# Designing a minibinder against steroid delta-isomerase

The target is a steroid delta-isomerase from Actinomycetota, a type of enzyme that shifts a double bond within a steroid. The sequence used may be just one domain of the protein.

Target sequence: MVASNEDIRTTVQRYLDLVAGGTAAEIVALYAPDAKLEDPVGSDVLVGHDAIRAFYESFEALKKKTNLVTLRTCAGHAAFHFEIVTEAGDMKYRMAPLEVMTFGDDGLITSMRAFWSDQDLVVEA

The site combines hydrophobic side chains on strands and a helix with loops carrying acidic and polar residues. The binder is a helical, 77-residue miniprotein.

Starting design: MEEESEEREELKEKIRELAREIQRLIRESGSDFSDRFERILEEAEEAVDNNNDLEVLRAFEFILKKMYRFVKHLASR

The two are predicted to dock like this:
């Protein structure tokens, strides 16, 4: 049994909402216990809830906004493009990565890979 | 007040450490990087030297952690 496209779409939107305003614990709850996170692709793969929670704890306190630009779902996968803007004082830090996720039959994220490089990270005044 | 001061000093130390490691890895990689990375590193050092607001320091720590994960992969090639 494969998670439906509709359930995956709902989970991706919830993920982005939680990245913007949720806690690391809430975000990690979307991940399977043995899930893998690779952000960016090519970096050390983080495995399991403890490592993934620590990753999201690093920015949960920041003021952030997310905007979903494009989402495609197929066969228990999601590929999506979104913008995230982080604000601190009068500075803004913008990134627009592409992410690919896989999902288990229970609807939890089993892997996440984020695609971005130095040309995709922008600091604006 | 004292909790904010302690967090501030911890963040400044972490930012300096990250910036130093990122610069070292960039030099070792021999790869071309966009001017944005260099600009971000300069702005982070200025924020530390000017003792900027805690929110700004938290943002730079986050940004530099992301940059570090990216450049660390390149240096391991």
């Amino acid at each position: 049994m494969v998670a439906s496209n509709e359930d995956i779409r709902t989970t991706v939107q919830r993920y982005l909402d939680l990245v913007a305003g949720g806690t690391a614990a809430e975000i990690v709850a979307l991940y399977a216990p043995d899930a893998k996170l690779e952000d960016p692709v090519g970096s050390d793969v983080l495995v399991g809830h403890d490592a993934i929670r620590a990753f999201y704890e690093s920015f949960e306190a920041l003021k952030k906004k997310t905007n979903l630009v494009t989402l495609r779902t197929c066969a228990g996968h999601a590929a999506f493009h979104f913008e995230i803007v982080t604000e601190a004082g009068d500075m803004k830090y913008r990134m627009a990565p592409l992410e690919v996720m896989t999902f288990g039959d229970d609807g939890l994220i089993t892997s996440m890979r984020a695609f971005w490089s130095d040309q995709d990270l922008v600091v604006e005044a | 007040m004292e909790e904010e001061s302690e967090e501030r000093e911890e963040l400044k130390e972490k930012i300096r450490e990250l910036a130093r490691e990122i610069q070292r890895l960039i030099r070792e990689s021999g790869s071309d990087f966009s001017d944005r990375f260099e600009r971000i590193l300069e702005e982070a050092e200025e924020a530390v030297d000017n003792n900027n607001d805690l929110e700004v320091l938290r943002a730079f720590e986050f940004i530099l952690k992301k940059m570090y994960r990216f450049v660390k992969h390149l240096a391991s090639r």

Binder helix 3 lies across the site, reaching from target Ala88 and Tyr93 to the loop spanning Asp39 to Asp44. Helix 2 and the loop before it meet the target around Asp118.

All structures and outcomes here come from computation, and none has been checked in the lab. Each candidate is built on, and compared with, the working design, meaning the best one so far. Mutations always refer to the binder.

## Phe60Leu and Phe70Tyr

With Phe60Leu and Phe70Tyr, predicted binding comes out stronger than for the starting design. Both sit on helix 3. Tyr70 keeps the old ring's packing against target Pro40, Trp116, Ser117 and Asp118, and its hydroxyl adds a hydrogen bond to Asp118. Leu60 only grazes target Tyr93, which Phe60 rested against, while binder Ile63 picks up target Leu121.

The new hydrogen bond is an attractive explanation, but the mutations aren't tested separately. Both go into the working design.

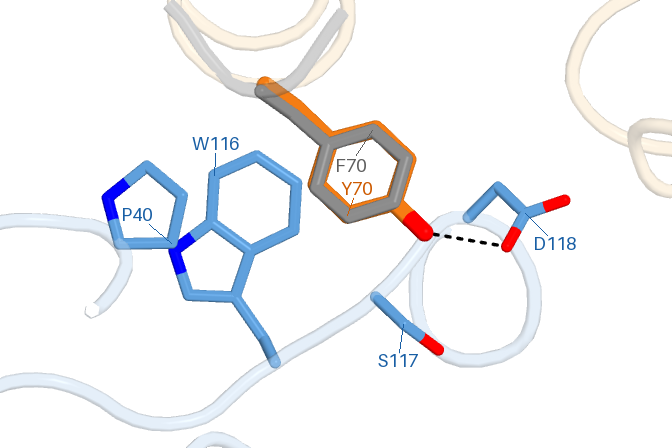
Phe70Tyr beside target Pro40, Trp116, Ser117 and Asp118, with the old side chain in gray, the new one in orange and target residues in blue. The close-ups each come from a single predicted structure, whose polar contacts are dashed; some don't hold up in repeat predictions, and the text doesn't count them.

## Phe37Tyr and Val56Gln

In the Phe37Tyr/Val56Gln variant, modelled recognition of the target is far poorer than in the working design. No reliable binding pose emerges, so only the old contacts offer clues. Phe37, on helix 2, leans on target Asp118, and Val56, on helix 3, on target Ala88. A longer, polar glutamine may suit that small nonpolar contact badly, though the tyrosine could also contribute. Neither is kept.

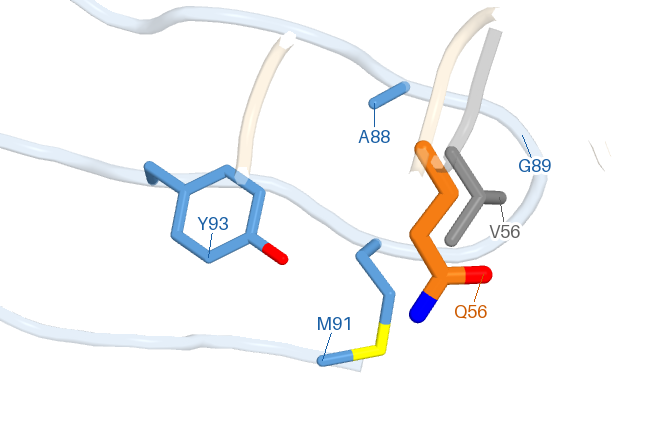
Val56Gln near target Ala88, Gly89, Met91 and Tyr93.

## Glu55Asp, Val56Asp, Arg58Glu and Ala59Lys

Here's the takeaway for Glu55Asp, Val56Asp, Arg58Glu and Ala59Lys: predicted binding deteriorates sharply. The complex can't be modelled with confidence. In the working design, Glu55 forms a salt bridge with target Lys63, Arg58 skims target Leu62, and Val56 and Ala59 face the patch around target Ala88.

Burying a charge means stripping away its water, so Asp56 and Lys59 are my main suspects among these helix 3 mutations. All four are dropped.

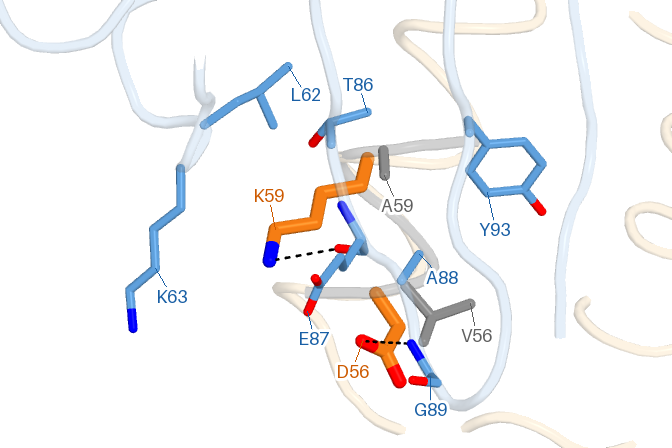
Ala59Lys and Val56Asp near target Leu62, Thr86, Ala88 and Tyr93.

## His73Tyr

If His73Tyr were made, binding would probably be about the same. His73, near the end of helix 3, touches target Gly42 and Ser43 and hydrogen-bonds to the Gly42 backbone. Tyrosine retains only the packing on Gly42, which suggests that this hydrogen bond is worth little. The working design keeps histidine.

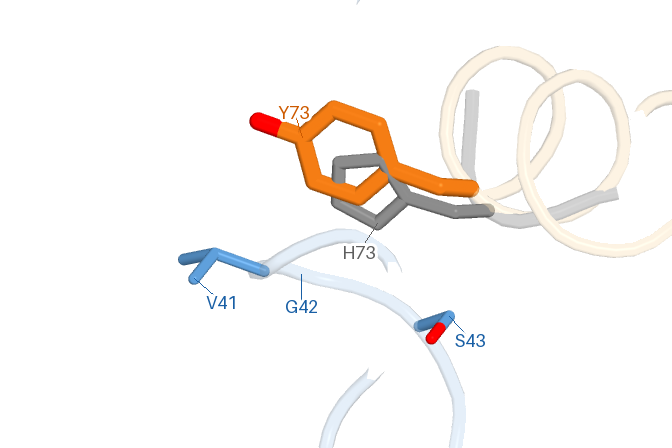
His73Tyr alongside target Val41, Gly42 and Ser43.

## Phe37Leu and Tyr70Arg

With Phe37Leu and Tyr70Arg, computed binding comes out much weaker than for the working design. There is no dependable pose to inspect. Both mutations remove a ring that contacts target Asp118, and Tyr70 also fits against target Pro40 and Trp116. Arginine might seem a natural partner for an aspartate, but its flexible, charged side chain probably replaces that ring packing poorly. Leu37 may share the blame, and both are discarded.

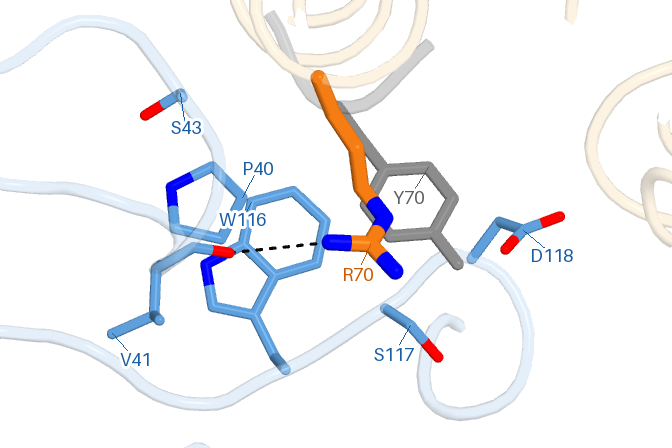
Tyr70Arg near target Pro40, Trp116, Ser117 and Asp118.

## Glu55Gln

In the Glu55Gln variant, predicted recognition is roughly equal to that of the working design. Removing the charge ends the salt bridge with target Lys63, leaving glutamine to brush target Ala61, Leu62 and Lys63. Elsewhere, binder Ile40 gains contact with target Tyr93, and binder Ala59 with target Ala88. The salt bridge looks dispensable, as those open to water often are. Glu55 stays.

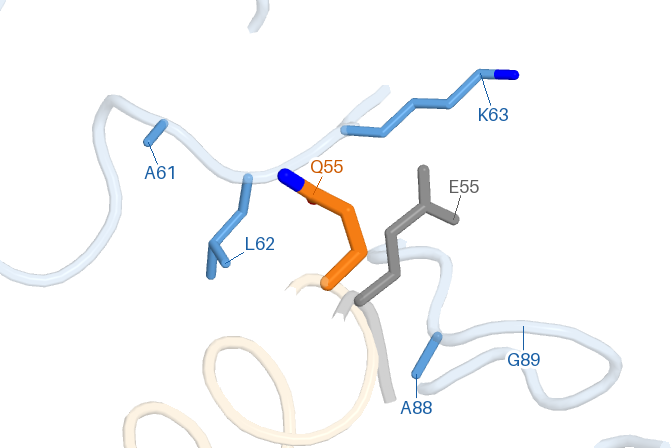
Glu55Gln beside target Ala61, Leu62 and Lys63.

## Phe33Gly and Leu60Tyr

The takeaway for Phe33Gly and Leu60Tyr is that modelled binding holds steady. In the binder's loop, Gly33 gives up the phenylalanine's contact with target Asp118, and neighboring Ser34 loses its backbone-mediated hydrogen bonds to that residue. On helix 3, Tyr60 reaches target Met91. Binder Ile63 trades target Leu121 for Met91, and binder Phe62 gains target Tyr93.

Gains along the helix may offset losses in the loop, or neither may matter much. The pair isn't adopted.

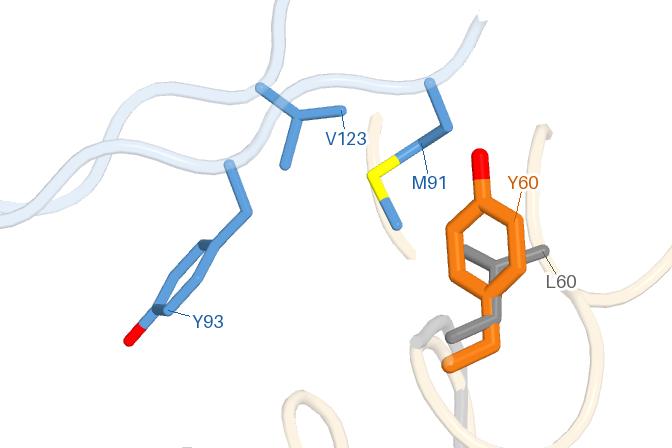
Leu60Tyr near target Met91, Tyr93 and Val123.

## Phe37Gly and Lys66Gln

If Phe37Gly and Lys66Gln were made, binding would probably be largely untouched. Gly37 hardly reaches target Asp118. Gln66, on helix 3, stays against target Trp116 but lacks the lysine's salt bridge to target Asp39 and its contact with Met95. Binder Ile40 and Ile63 both leave target Leu121, while binder Ser34 swaps packing on Asp118 for another hydrogen bond.

The contacts don't explain why so much loss is tolerated. Still, neither the ring at 37 nor the charge at 66 appears essential here. The working design is unchanged.

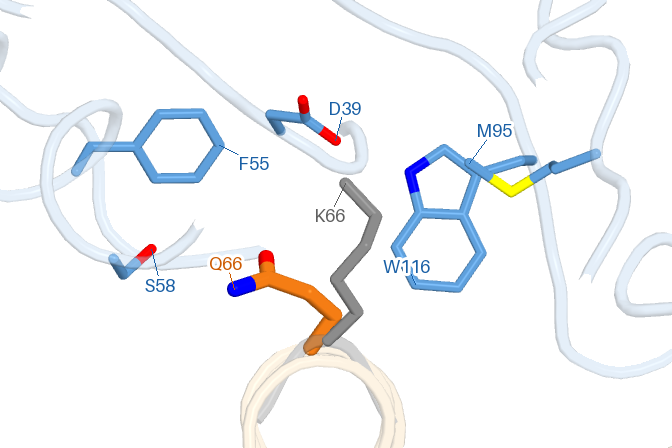
Lys66Gln near target Asp39, Met95 and Trp116.

## His73Pro

With His73Pro, predicted binding comes out stronger than for the working design. Proline sits against target Gly42, without histidine's hydrogen bond or its contact with target Ser43. Farther away, binder Phe37 gains packing on target Leu121.

Tyrosine lost the same contacts with no benefit, so something particular to proline seems involved. It usually disrupts helices, but this close to the chain's end it may simply reshape the tip and let the binder settle differently. Pro73 is carried forward.

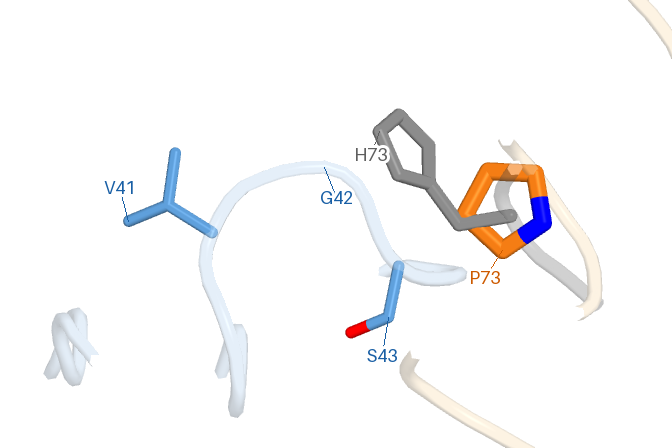
His73Pro alongside target Val41, Gly42 and Ser43.

## Ile26Lys, Ala59Leu, Phe62Val and Ile63Val

In the variant combining Ile26Lys, Ala59Leu, Phe62Val and Ile63Val, computed recognition is improved over the working design. Binder Ala59 rested only on target Tyr93, whereas leucine spreads across target Leu62, Thr86, Ala88, Met91 and Tyr93. The smaller Val62 keeps target Phe59 and Leu62 but releases Ser58, and Val63 keeps target Tyr93 but releases Leu121. Position 26, on helix 1, has no lasting target contact either way.

Binder Val56 and Leu60 now meet target Met91, and binder Lys66 meets Tyr93, while binder Arg36 and Glu43 lose contact with Leu121 and Met91 respectively. My reading is that leucine fills an underused hydrophobic space while the valines let the helix sit snugly, though no mutation is isolated. All four join the working design.

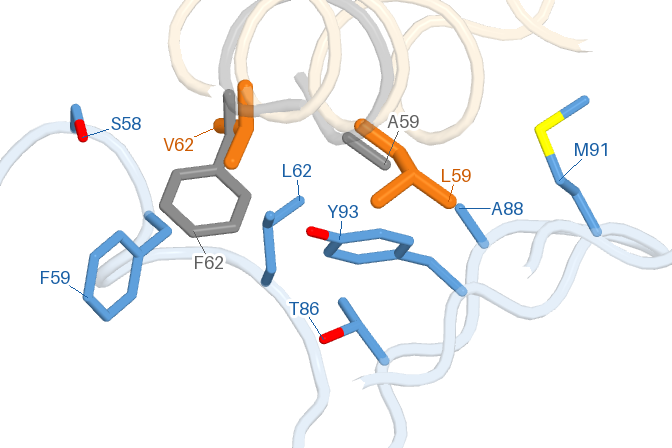
Ala59Leu and Phe62Val among target Phe59, Leu62, Ala88, Met91 and Tyr93.

## Arg58Val, Leu59Asp, Val62Asn and Tyr70Asn

For Arg58Val, Leu59Asp, Val62Asn and Tyr70Asn, the takeaway is that predicted binding deteriorates badly. The model finds no convincing arrangement. Arg58 made only glancing contact, but Leu59 and Val62 covered the hydrophobic surface around target Leu62, and Tyr70 lay against target Pro40 and Trp116. Short polar or charged replacements would probably cover those surfaces poorly and be costly to bury. None is retained.

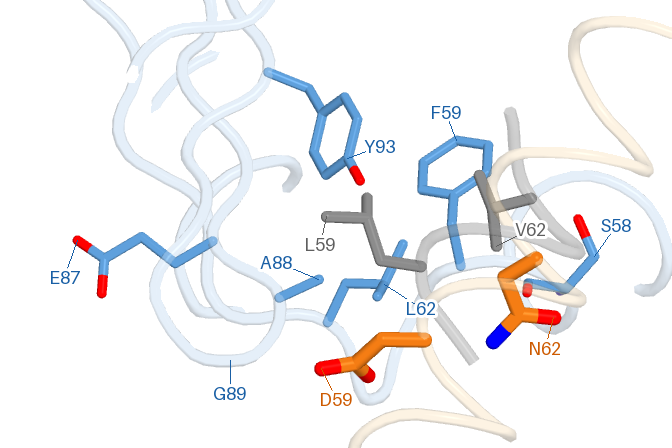
Leu59Asp and Val62Asn near target Phe59, Leu62, Ala88 and Tyr93.

## Phe37Arg, Ile40Met, Leu59Phe and Val62Leu

If Phe37Arg, Ile40Met, Leu59Phe and Val62Leu were made, binding would probably be severely compromised. Arg37 forms a salt bridge with target Asp118, but both it and Met40 lose target Leu121. Binder Phe33 and Ser34 also loosen their hold on Asp118. The new Phe59 reaches target Lys92 and Val123 while leaving target Leu62. Binder Leu62 keeps valine's partners, and binder Val63 gains target Val123.

Extra bulk on helix 3 may shift the binder out of its fit. Whatever the cause, the new salt bridge doesn't compensate, and the set is dropped.

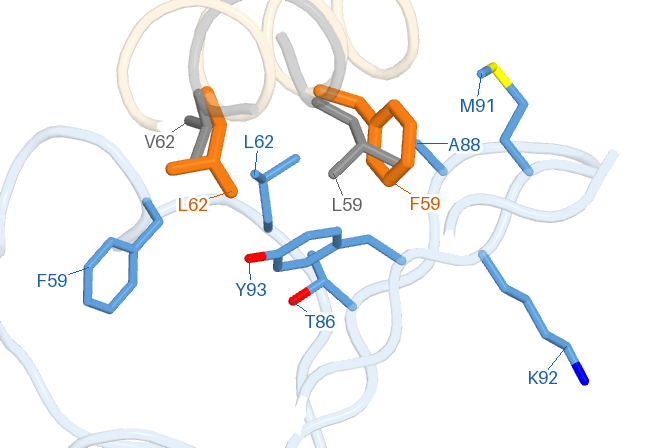
Leu59Phe and Val62Leu among target Phe59, Leu62, Met91, Lys92 and Tyr93.

## Asp32Val and Lys66Ile

With Asp32Val and Lys66Ile, modelled binding comes out weaker than for the working design. Loop position 32 just skims target Asp118 before and after. Ile66 keeps target Trp116 and gains target Phe59, but loses Tyr93 and Met95.

Since glutamine was tolerated at 66 in an earlier combination, the position may prefer a flexible, polar-tipped side chain to a short branched one. An effect of Val32 on the loop can't be excluded. Neither is kept.

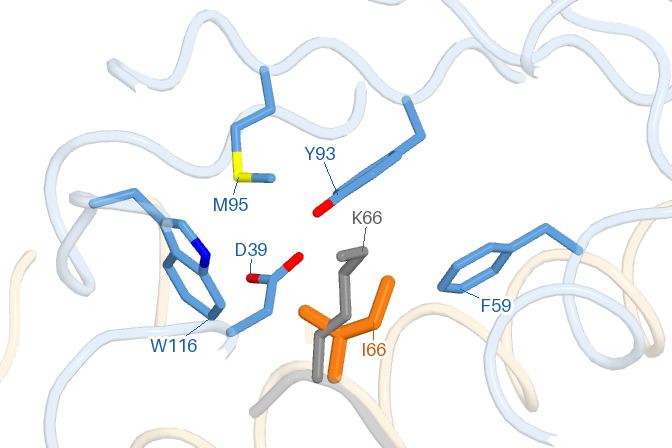
Lys66Ile near target Phe59, Tyr93, Met95 and Trp116.

## Phe33Asn, Ser34Tyr, Phe37Lys and Val62Trp

In the variant with Phe33Asn, Ser34Tyr, Phe37Lys and Val62Trp, predicted recognition is far poorer than in the working design. Asn33 scarcely meets target Asp118, and Tyr34 touches it without serine's hydrogen bonds. Lys37 loses target Leu121. Even the unmutated Tyr70 loses its hydrogen bond to Asp118, and binder Arg36 leaves target Val122.

Trp62 adds contact with target Ser58 and Tyr93, but its bulk may displace the helix. Loop contacts were lost earlier at little apparent cost, so the loop alone may not explain this result. All four are set aside.

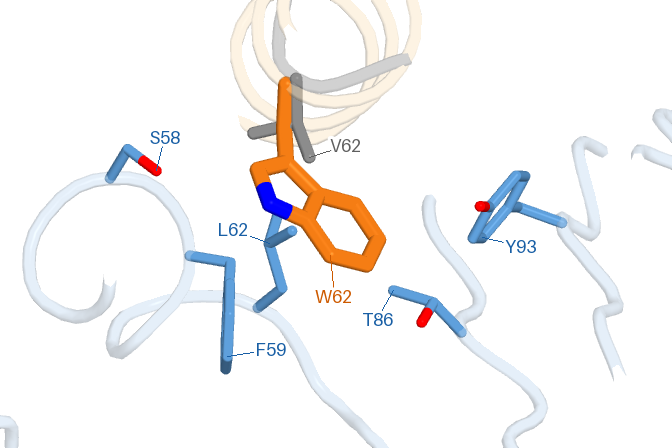
Val62Trp beside target Ser58, Phe59, Leu62 and Tyr93.

## Phe37Gln, Glu43Asp, Glu55Arg and Arg69Lys

Here's the takeaway for Phe37Gln, Glu43Asp, Glu55Arg and Arg69Lys: computed binding falls steeply. No trustworthy pose is found. In the working design, Phe37 contacts target Asp118 and Leu121, Glu55 lies against target Ala88, and Glu43, on helix 2, has no stable partner.

Arg69, on helix 3, hydrogen-bonds to target Ser43 and the backbones of Asp39 and Asp44. Lysine preserves the charge but lacks the broad guanidinium group that can bridge such a loop. That is one plausible cause among four mutations, none of which is adopted.

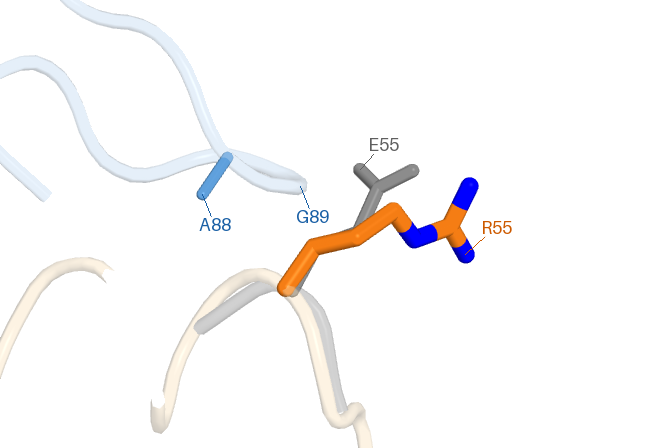
Glu55Arg near target Ala88 and Gly89, with the variant overlaid on the earlier design's pose.

## Phe37Tyr and Arg69Ile

If Phe37Tyr and Arg69Ile were made, binding would probably be greatly weakened. Tyr37 preserves phenylalanine's contacts with target Asp118 and Leu121, although binder Ile40 slips off Leu121. Ile69 only grazes target Asp39, Pro40 and Ser43, with arginine's hydrogen bonds and its packing on target Leu46 gone.

The contacts point toward Arg69, but Phe37Tyr appears only in candidates that fare badly, so it isn't cleared. Both are left out.

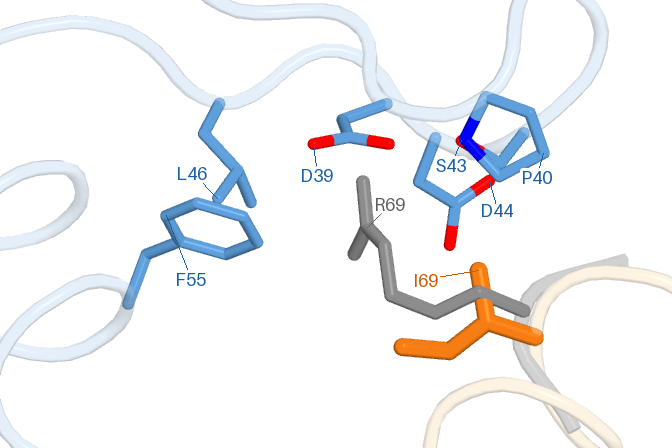
Arg69Ile near target Asp39, Pro40, Ser43, Asp44 and Leu46.

## The final design and what the target wants

The best design overall carries Ile26Lys, Ala59Leu, Phe60Leu, Phe62Val, Ile63Val, Phe70Tyr and His73Pro. It is predicted to bind far better than the starting design, with a confidently modelled interface.

Final design: MEEESEEREELKEKIRELAREIQRLKRESGSDFSDRFERILEEAEEAVDNNNDLEVLRLLEVVLKKMYRYVKPLASR

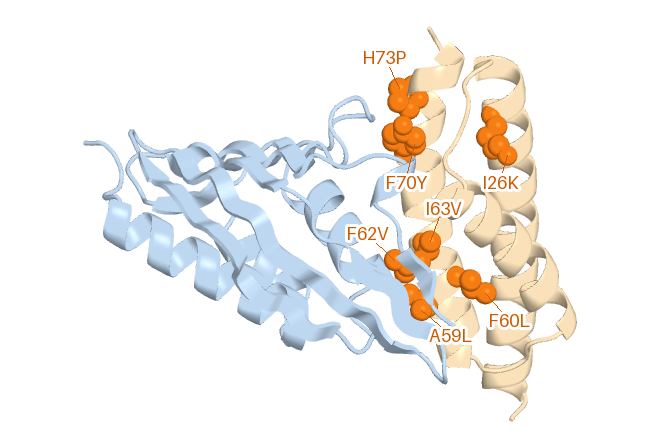
The whole final complex, with the target in pale blue, the binder in pale orange and side chains that differ from the start as orange spheres.

The predictions favor a helix 3 that begins with moderately sized hydrophobic side chains. Binder Val56, Leu59, Leu60, Val62 and Val63 together cover target Phe59, Leu62, Ala88, Met91 and Tyr93. Farther along, they favor a flexible, polar-tipped residue at 66 beside target Trp116, arginine at 69 to hydrogen-bond with the target's Asp39 to Asp44 loop, and tyrosine at 70 to combine ring packing with a hydrogen bond to target Asp118. Proline at 73 is the only improvement traced to a single mutation.

Binder Phe33, Ser34, Arg36, Phe37 and Ile40 support the interface along target Asp118 to Val123. Glycine is tolerated at 33 and at 37 in particular combinations, though every other replacement at 37 belongs to a much poorer candidate. The salt bridges from binder positions 55 and 66 appear optional.

The predictions argue against polar or charged residues at 56, 59 and 62, against enlarging the final side chains at 59 and 62, and against giving up Arg69 or the ring at 70. These warnings all come from combined mutations, so they are firmer as a pattern than for any one substitution.